The target is a bacterial flavodoxin.

Target sequence: MRILLAYDSLSGNTKMVADEIEERLISEGHEVVSFRVSPLAEYPLDEDFDLYVLGAWTVDYGRTPPDMKDFIAELAVKPKNVAIFGTGETQWGMDFYCGAVDRMAKYFGTSYPTLKIEQMPHTEQDVADIDNWVKKILALRSGIK

Starting binder sequence: PSREEVNREFMRRANVELRRRGLSLSPRISDSIARKARGPAQAVDTVVAILDFLGQTRFLPQIREALERLARQ

Predicted starting complex, target first:
Amino acid sequence: MRILLAYDSLSGNTKMVADEIEERLISEGHEVVSFRVSPLAEYPLDEDFDLYVLGAWTVDYGRTPPDMKDFIAELAVKPKNVAIFGTGETQWGMDFYCGAVDRMAKYFGTSYPTLKIEQMPHTEQDVADIDNWVKKILALRSGIK
Amino acid sequence: PSREEVNREFMRRANVELRRRGLSLSPRISDSIARKARGPAQAVDTVVAILDFLGQTRFLPQIREALERLARQ
Repeated sequence: MRILLAYDSLSGNTKMVADEIEERLISEGHEVVSFRVSPLAEYPLDEDFDLYVLGAWTVDYGRTPPDMKDFIAELAVKPKNVAIFGTGETQWGMDFYCGAVDRMAKYFGTSYPTLKIEQMPHTEQDVADIDNWVKKILALRSGIK
Repeated sequence: PSREEVNREFMRRANVELRRRGLSLSPRISDSIARKARGPAQAVDTVVAILDFLGQTRFLPQIREALERLARQ
């Protein structure tokens, strides 16, 4: 498949998750077009990808960061197959934890499971969660299981 | 007129309605909607979804109604 992987990252935490996801997608034999969203960047949005994998950190009060909001708006018509991941901090309370992920998933109306990582993938469980999530979203996209 | 020409005219008129309410969509967003929407009806749904996602919800029901009226023309 040809997969778009787009993420917003402030401190590099979300980039670390995106890198783990990209590595696994490539190892499964897929072509990945990956980038960090930024102001004034030109995106390959006229191409229809088989799967859109979008990731963001969470801004105060559980909000989606501005650069990712702009990217999603510029994407315009919603693609059918969108999977959402992201990073967050529990210090703001569980109601706000990875709120950007929840807001993005709601916007796209996705049936794909979300991936939420606290800070960055620093435990064996975090790495296993990424691995299992990638396998699950690929299985769902192909109609296997 | 082509699908994209129909959509671009719809988007020009839709942006007039948005500006009357103190809102706007950037030229990049408007252009992307015009290129990708199947027609004005899908463009309405897309504009409303984007405004809702961006948190610009104050006049959202009125905006939807106005844009739906434009799409029927």

All structures and binding outcomes described here were computed rather than measured.

The first variant made the swaps R35L, K36E and A49L in the binder. On helix 2, R35 had formed a salt bridge with target D46, while K36 had hydrogen-bonded to the backbone of target L45 and L75 and leaned on L45 and V77. A49, on helix 3, had only grazed target K78 and Y107. Predicted binding was far weaker, and the starting design remained the running best. No reliable pose emerged, possibly because glutamate cannot donate lysine's hydrogen bonds and leucine cannot pair with an acid.

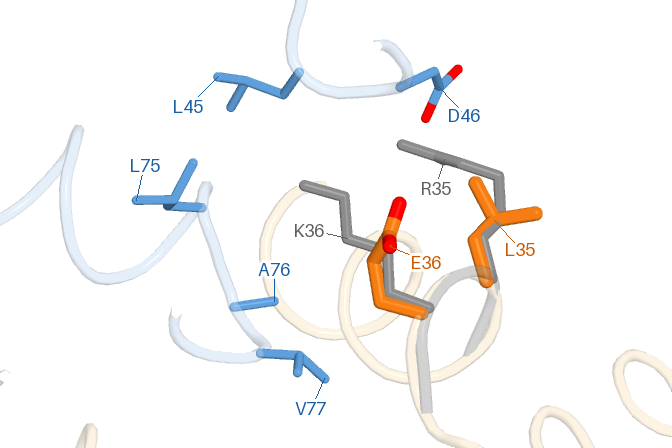
K36E and R35L overlaid on the earlier pose near target L45, D46 and L75, with old side chains gray, new ones orange and target residues blue. In every panel, a dashed line is a polar contact in that particular model; a bond that most other predictions lack is treated as absent in the text.

Next came R28V, K36R and A49S. Besides the K36 and A49 contacts, this involved R28, which had packed and formed a salt bridge with target E74 and hydrogen-bonded to the A41 backbone. The variant was predicted to bind more weakly. R36 kept the backbone bonds and gained a salt bridge to target D48, and S49 hydrogen-bonded to target K78. V28 retained only the packing, so the loss of arginine's polar contacts may have outweighed those gains.

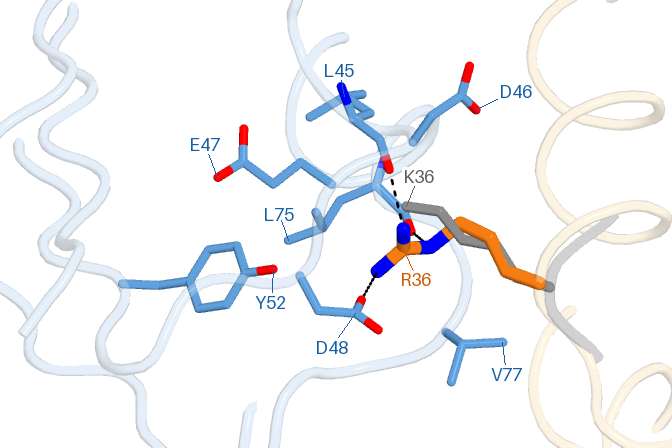
K36R with target L45, D48, L75 and V77.

I29M, I33Q, A37I and F53R were tried together. I29 had rested on target A73 and I33 on A76, while the loop residue A37 had brushed V77. F53 had nestled among target T64, K69, I72, M104 and Y107. Binding came out far weaker in the prediction, with no dependable pose. Placing a charge in the largely hydrophobic site of F53 was a plausible cause.

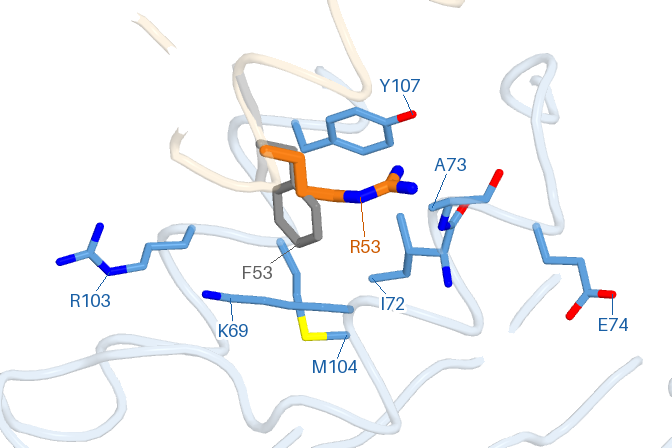
F53R overlaid on the earlier pose near target I72, M104 and Y107.

Another variant combined S32H, T46E and F53W. S32 had hydrogen-bonded to the backbone of target E74, T46 had packed against A76, and F53 had occupied the site around I72. Predicted binding was essentially unchanged, and the swaps were not kept. H32 preserved the backbone bond, and E46 reached target V77 and the K78 backbone. W53 kept phenylalanine's partners, adding target R103 and a hydrogen bond to the K69 backbone, but K36 lost its bond to target L75. The site appeared to have room for a larger aromatic ring.

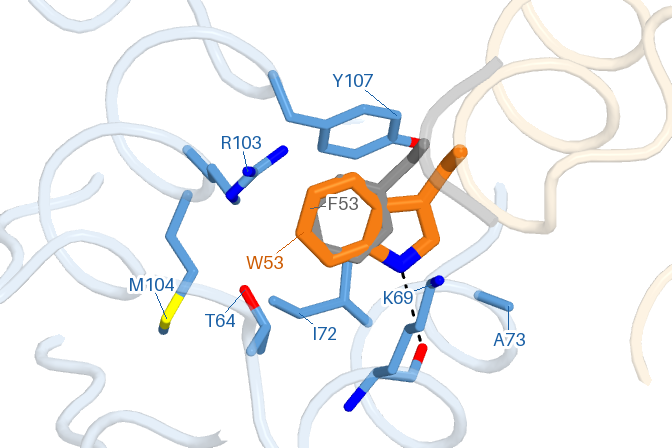
F53W among target K69, I72, R103, M104 and Y107.

I33L, R35P, I50K and L54F replaced residues that had touched target A76, D46, A73 and K69, respectively. Predicted binding weakened sharply, and the binder could not be placed with confidence. Proline may have distorted helix 2 as well as removing a salt bridge, and lysine seemed ill suited to the nonpolar contact with target A73.

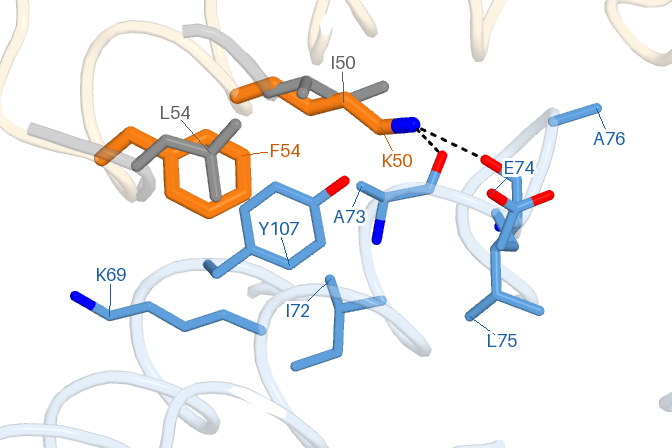
I50K and L54F near target K69, I72 and A73.

S32Q, R35E, K36Q and F53R changed the binder's links to target E74, D46, the L45 and L75 backbone, and the I72 site. The result was much weaker predicted binding and no credible pose. In the original arrangement E35 would have faced a like charge on target D46, and R53 a mostly nonpolar surface; either could have hurt.

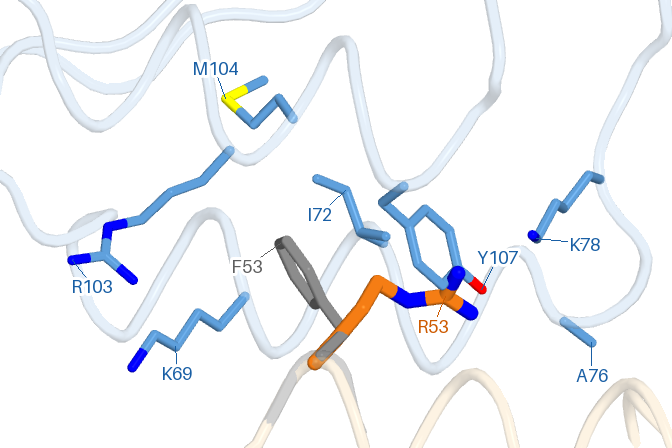
F53R overlaid on the earlier pose near target K69, I72 and Y107.

In the variant with S32F, K36Y, A49W and L54D, the outgoing S32 and K36 had bonded to the target backbone, A49 had skimmed target K78 and Y107, and L54 had lain against K69. Computed binding was far weaker. No pose was reliable, though the new aromatic side chains may have crowded the interface while giving up its backbone bonds.

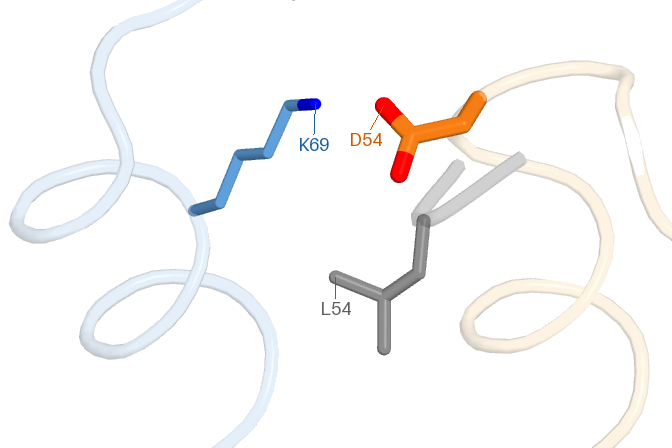
L54D overlaid on the earlier pose beside target K69.

A37L, Q42R and I50V followed. A37 had grazed target V77, Q42 had packed against it, and I50 had covered A73. This variant had weaker predicted binding. L37 still made only glancing contact and V50 stayed on target A73, but R42 found no steady partner and K36 slipped off target V77. Poorer coverage of that valine may have been the cost.

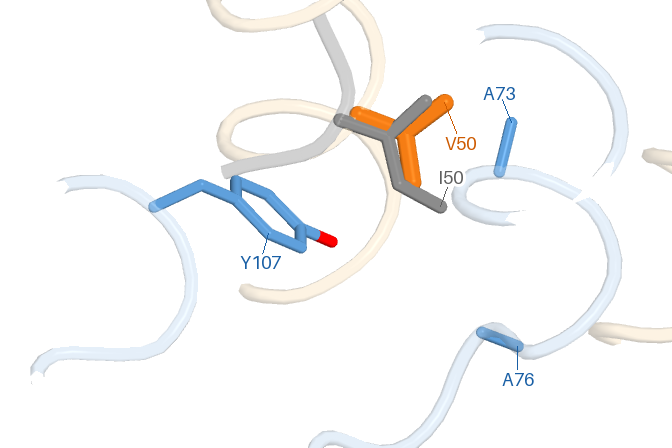
I50V with target A73, A76 and Y107.

R28L, I29H, K36Y and I50M altered the arginine paired with target E74, the lysine bonded to the L45 and L75 backbone, and both isoleucines on target A73. Predicted binding became much weaker, and no pose could be trusted. Removing both basic side chains probably deprived helix 2 of important polar anchors.

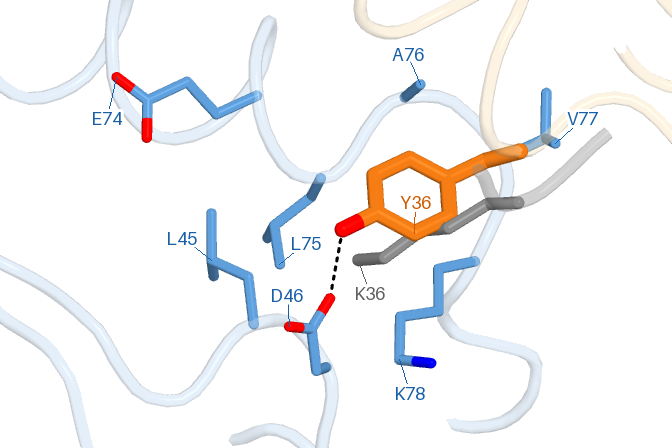
K36Y overlaid near target L45, D46, L75 and V77.

R28V returned alongside T46S and F53M. R28 had held target A41 and E74, T46 had sat on A76, and F53 had filled the I72 site. The prediction showed far weaker binding. V28 merely packed on target E74, and S46 hardly reached A76 or V77. M53 touched target K69, I72, A73 and Y107 but missed T64 and M104, while L54 left target K69. Hydrophobicity alone may not have replaced the ring's broad surface, although the other swaps also shed contacts.

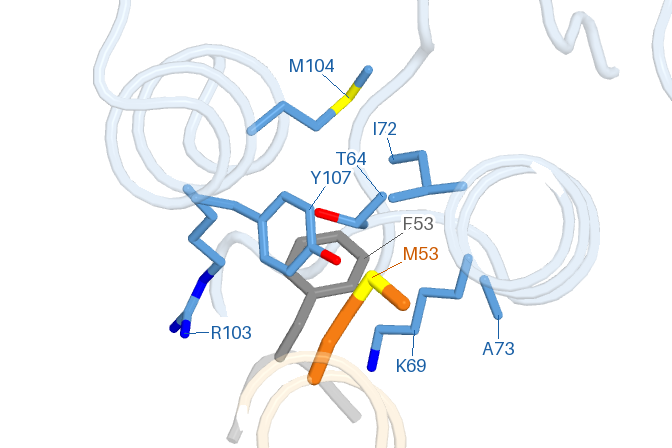
F53M with target K69, I72, A73, M104 and Y107.

The next swaps were M11L, K36R, A49D and I50L. M11, on helix 1, had made no steady contact; K36 had bonded to target L45 and L75, A49 had brushed K78 and Y107, and I50 had packed on A73. Binding was predicted to be weaker. D49 formed a salt bridge with target K78, and L50 extended to target I72 and Y107. R36 paired with target D48 but lost the L75 bond. That loss may have mattered, but the contacts did not clearly explain the decline.

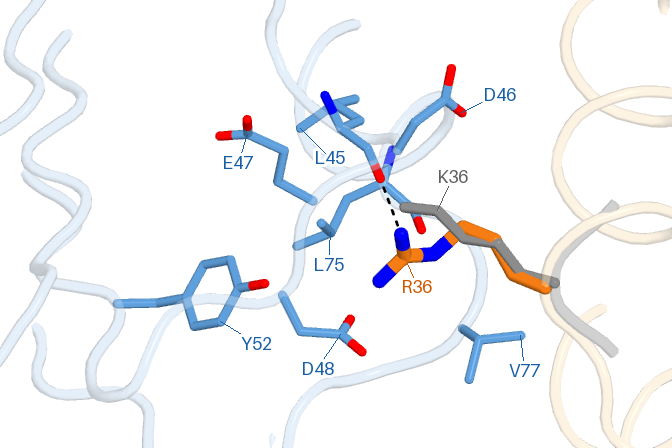
K36R near target L45, D48 and L75.

R28E, S32V and L54I replaced the binder's polar partners for target E74 and the leucine on target K69. A large drop in predicted binding followed. Neither E28 nor I54 held a steady contact, V32 packed on target A76 without serine's hydrogen bond, and K36 lost its bond to target L75. Repulsion between E28 and target E74 likely contributed.

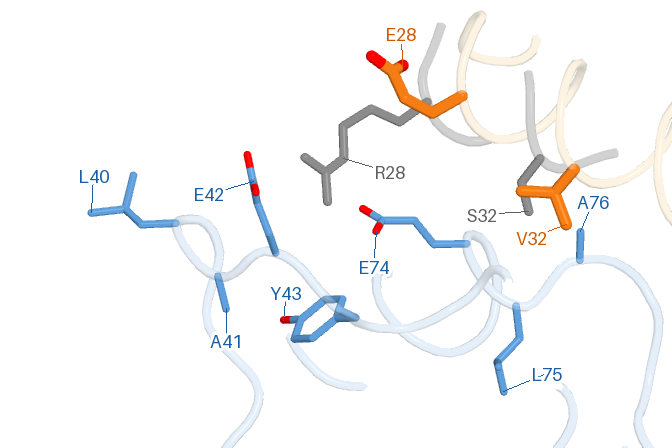
S32V and R28E near target A41, E74 and A76.

I29A, R35N, Q42D and I50Q were then combined. Both isoleucines had packed on target A73, R35 had paired with D46, and Q42 had touched V77. Predicted binding was far weaker, with no convincing pose. Shrinking one isoleucine and making the other polar may have left target A73 poorly covered, on top of the forfeited salt bridge.

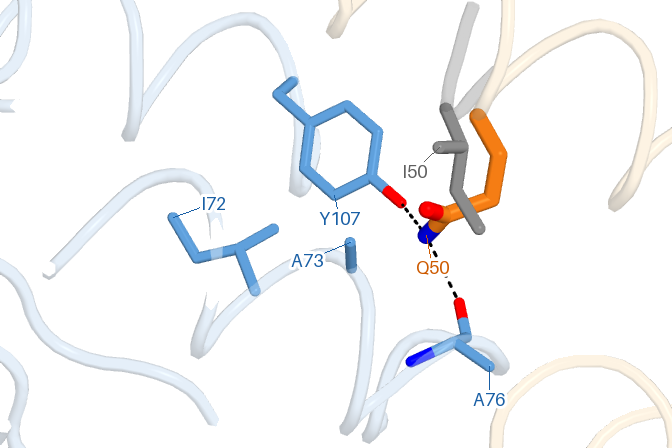
I50Q near target I72, A73 and A76.

Another variant carried L18M, T46V and A49D. L18, on helix 1, had lacked a steady contact, T46 had packed on target A76, and A49 had grazed K78 and Y107. Predicted binding was stronger, and this became the running best. M18 stayed clear of the target, V46 covered both A76 and V77, and D49 formed a salt bridge with target K78. Exchanging threonine's hydroxyl for a methyl plausibly suited the nonpolar patch. The salt bridge may also have helped, but it had appeared earlier in a variant with weaker predicted binding, so it was no guarantee.

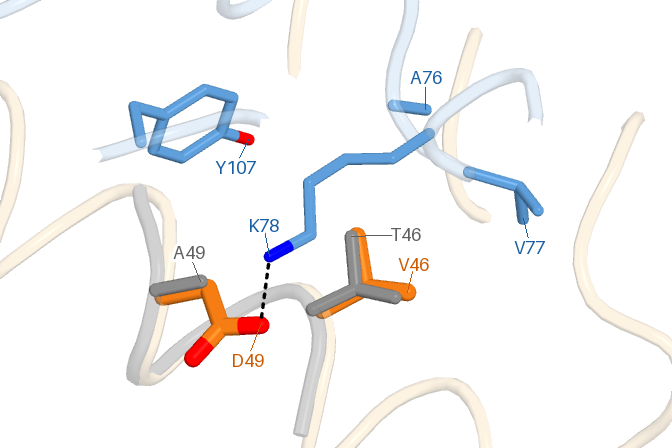
T46V and A49D with target A76, V77 and K78.

On that background came V6I and V16P in helix 1, with L23A and F59N in loops. None of the original residues had touched the target steadily. The prediction showed stronger binding, so these swaps joined the running best. The new residues made no steady contacts either, but R28 gained a hydrogen bond to the backbone of target P39, and D49 now packed against target K78. The binder may have shifted in shape or seating; the contacts did not reveal which swap was responsible.

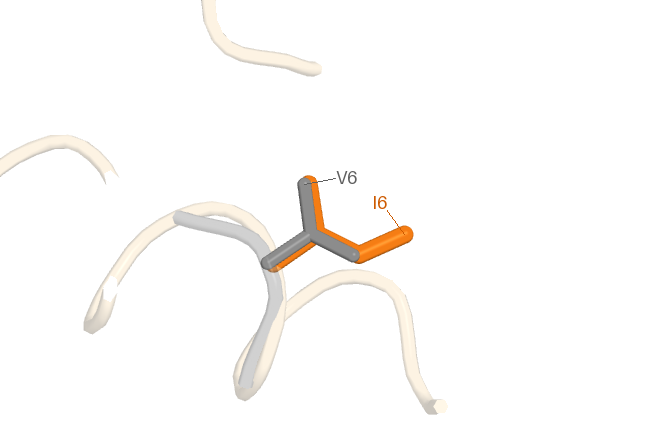
V6I, with no target residue close enough to be drawn.

K36S, D49L, I50E and F53E were applied to the updated running best. K36 had bonded to target L45 and L75, D49 had paired with K78, I50 had covered A73, and F53 had packed on K69, I72, M104 and Y107. Computed binding was much weaker and the pose uncertain. Putting acids on the hydrophobic face of helix 3 was probably costly, as was losing the polar links.

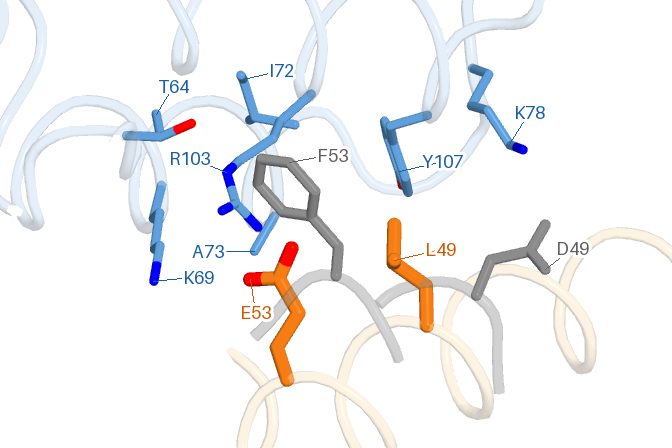
F53E and D49L overlaid on the earlier pose near target I72, K78 and Y107.

I29T, V46M, D49E and F53Q changed the residues on target A73, A76 and V77, K78, and the I72 site, respectively. This variant was predicted to bind far more weakly and yielded no reliable pose. E49 retained the negative charge, so losing the aromatic ring or the compact nonpolar side chains seemed a likelier explanation.

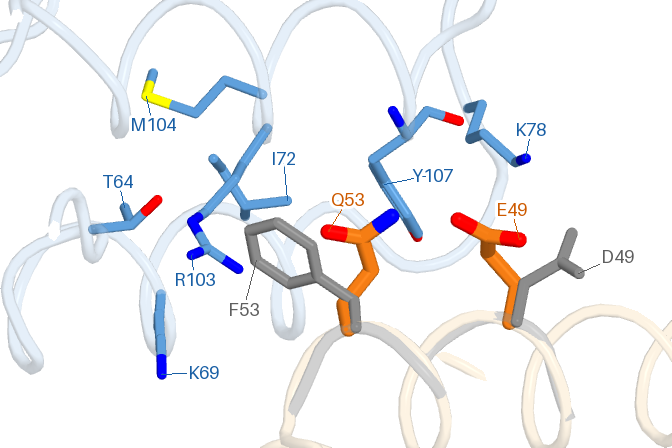
F53Q and D49E overlaid on the earlier pose near target I72, K78 and M104.

I29R, S32H and V46W replaced an isoleucine on target A73, a serine bonded to the E74 backbone, and a valine on A76 and V77. Predicted binding was far weaker, with no confident placement. Histidine at 32 had been accommodated before, which pointed to the bulk of R29 or W46 against the target's small nonpolar residues.

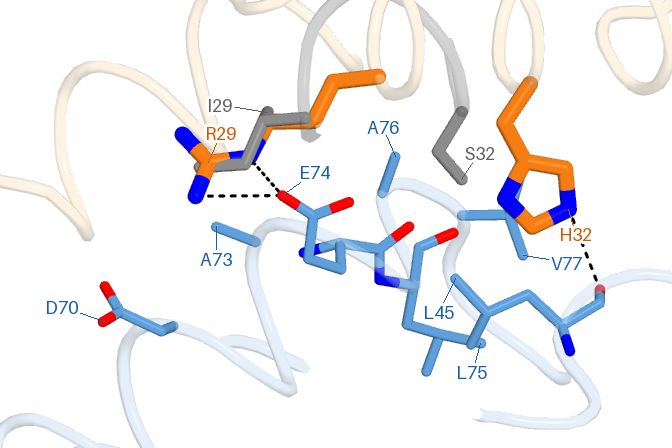
S32H and I29R near target A73, E74 and A76.

The best design overall carried V6I, V16P, L18M, L23A, T46V, A49D and F59N. Its predicted binding was far stronger than that of the starting design, and its interface was modelled with confidence.

Final binder sequence: PSREEINREFMRRANPEMRRRGASLSPRISDSIARKARGPAQAVDVVVDILDFLGQTRNLPQIREALERLARQ

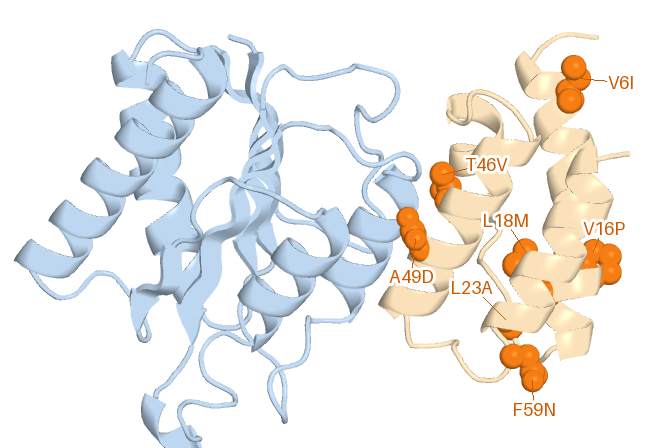
The final complex, with the target pale blue, the binder pale orange and side chains that differ from the start as orange spheres.

Because swaps always came in groups, the preferences at individual positions remain inferences. On binder helix 2, the predictions favor arginine at 28 for target E74 and the P39 and A41 backbone, a hydrogen-bonding residue at 32 for the E74 backbone, arginine at 35 for D46, and lysine at 36 for the L45 and L75 backbone. They favor branched hydrophobic residues at binder 29 and 50 over target A73, at 46 over A76 and V77, and at 54 against K69. Binder 53 appears to need an aromatic ring for target I72, M104 and Y107, and aspartate at 49 complements target K78. The predictions argue against removing or reversing the positive charges on helix 2, placing polar or charged residues at 29, 50 or 53, and crowding the A73 and A76 patch with bulky side chains.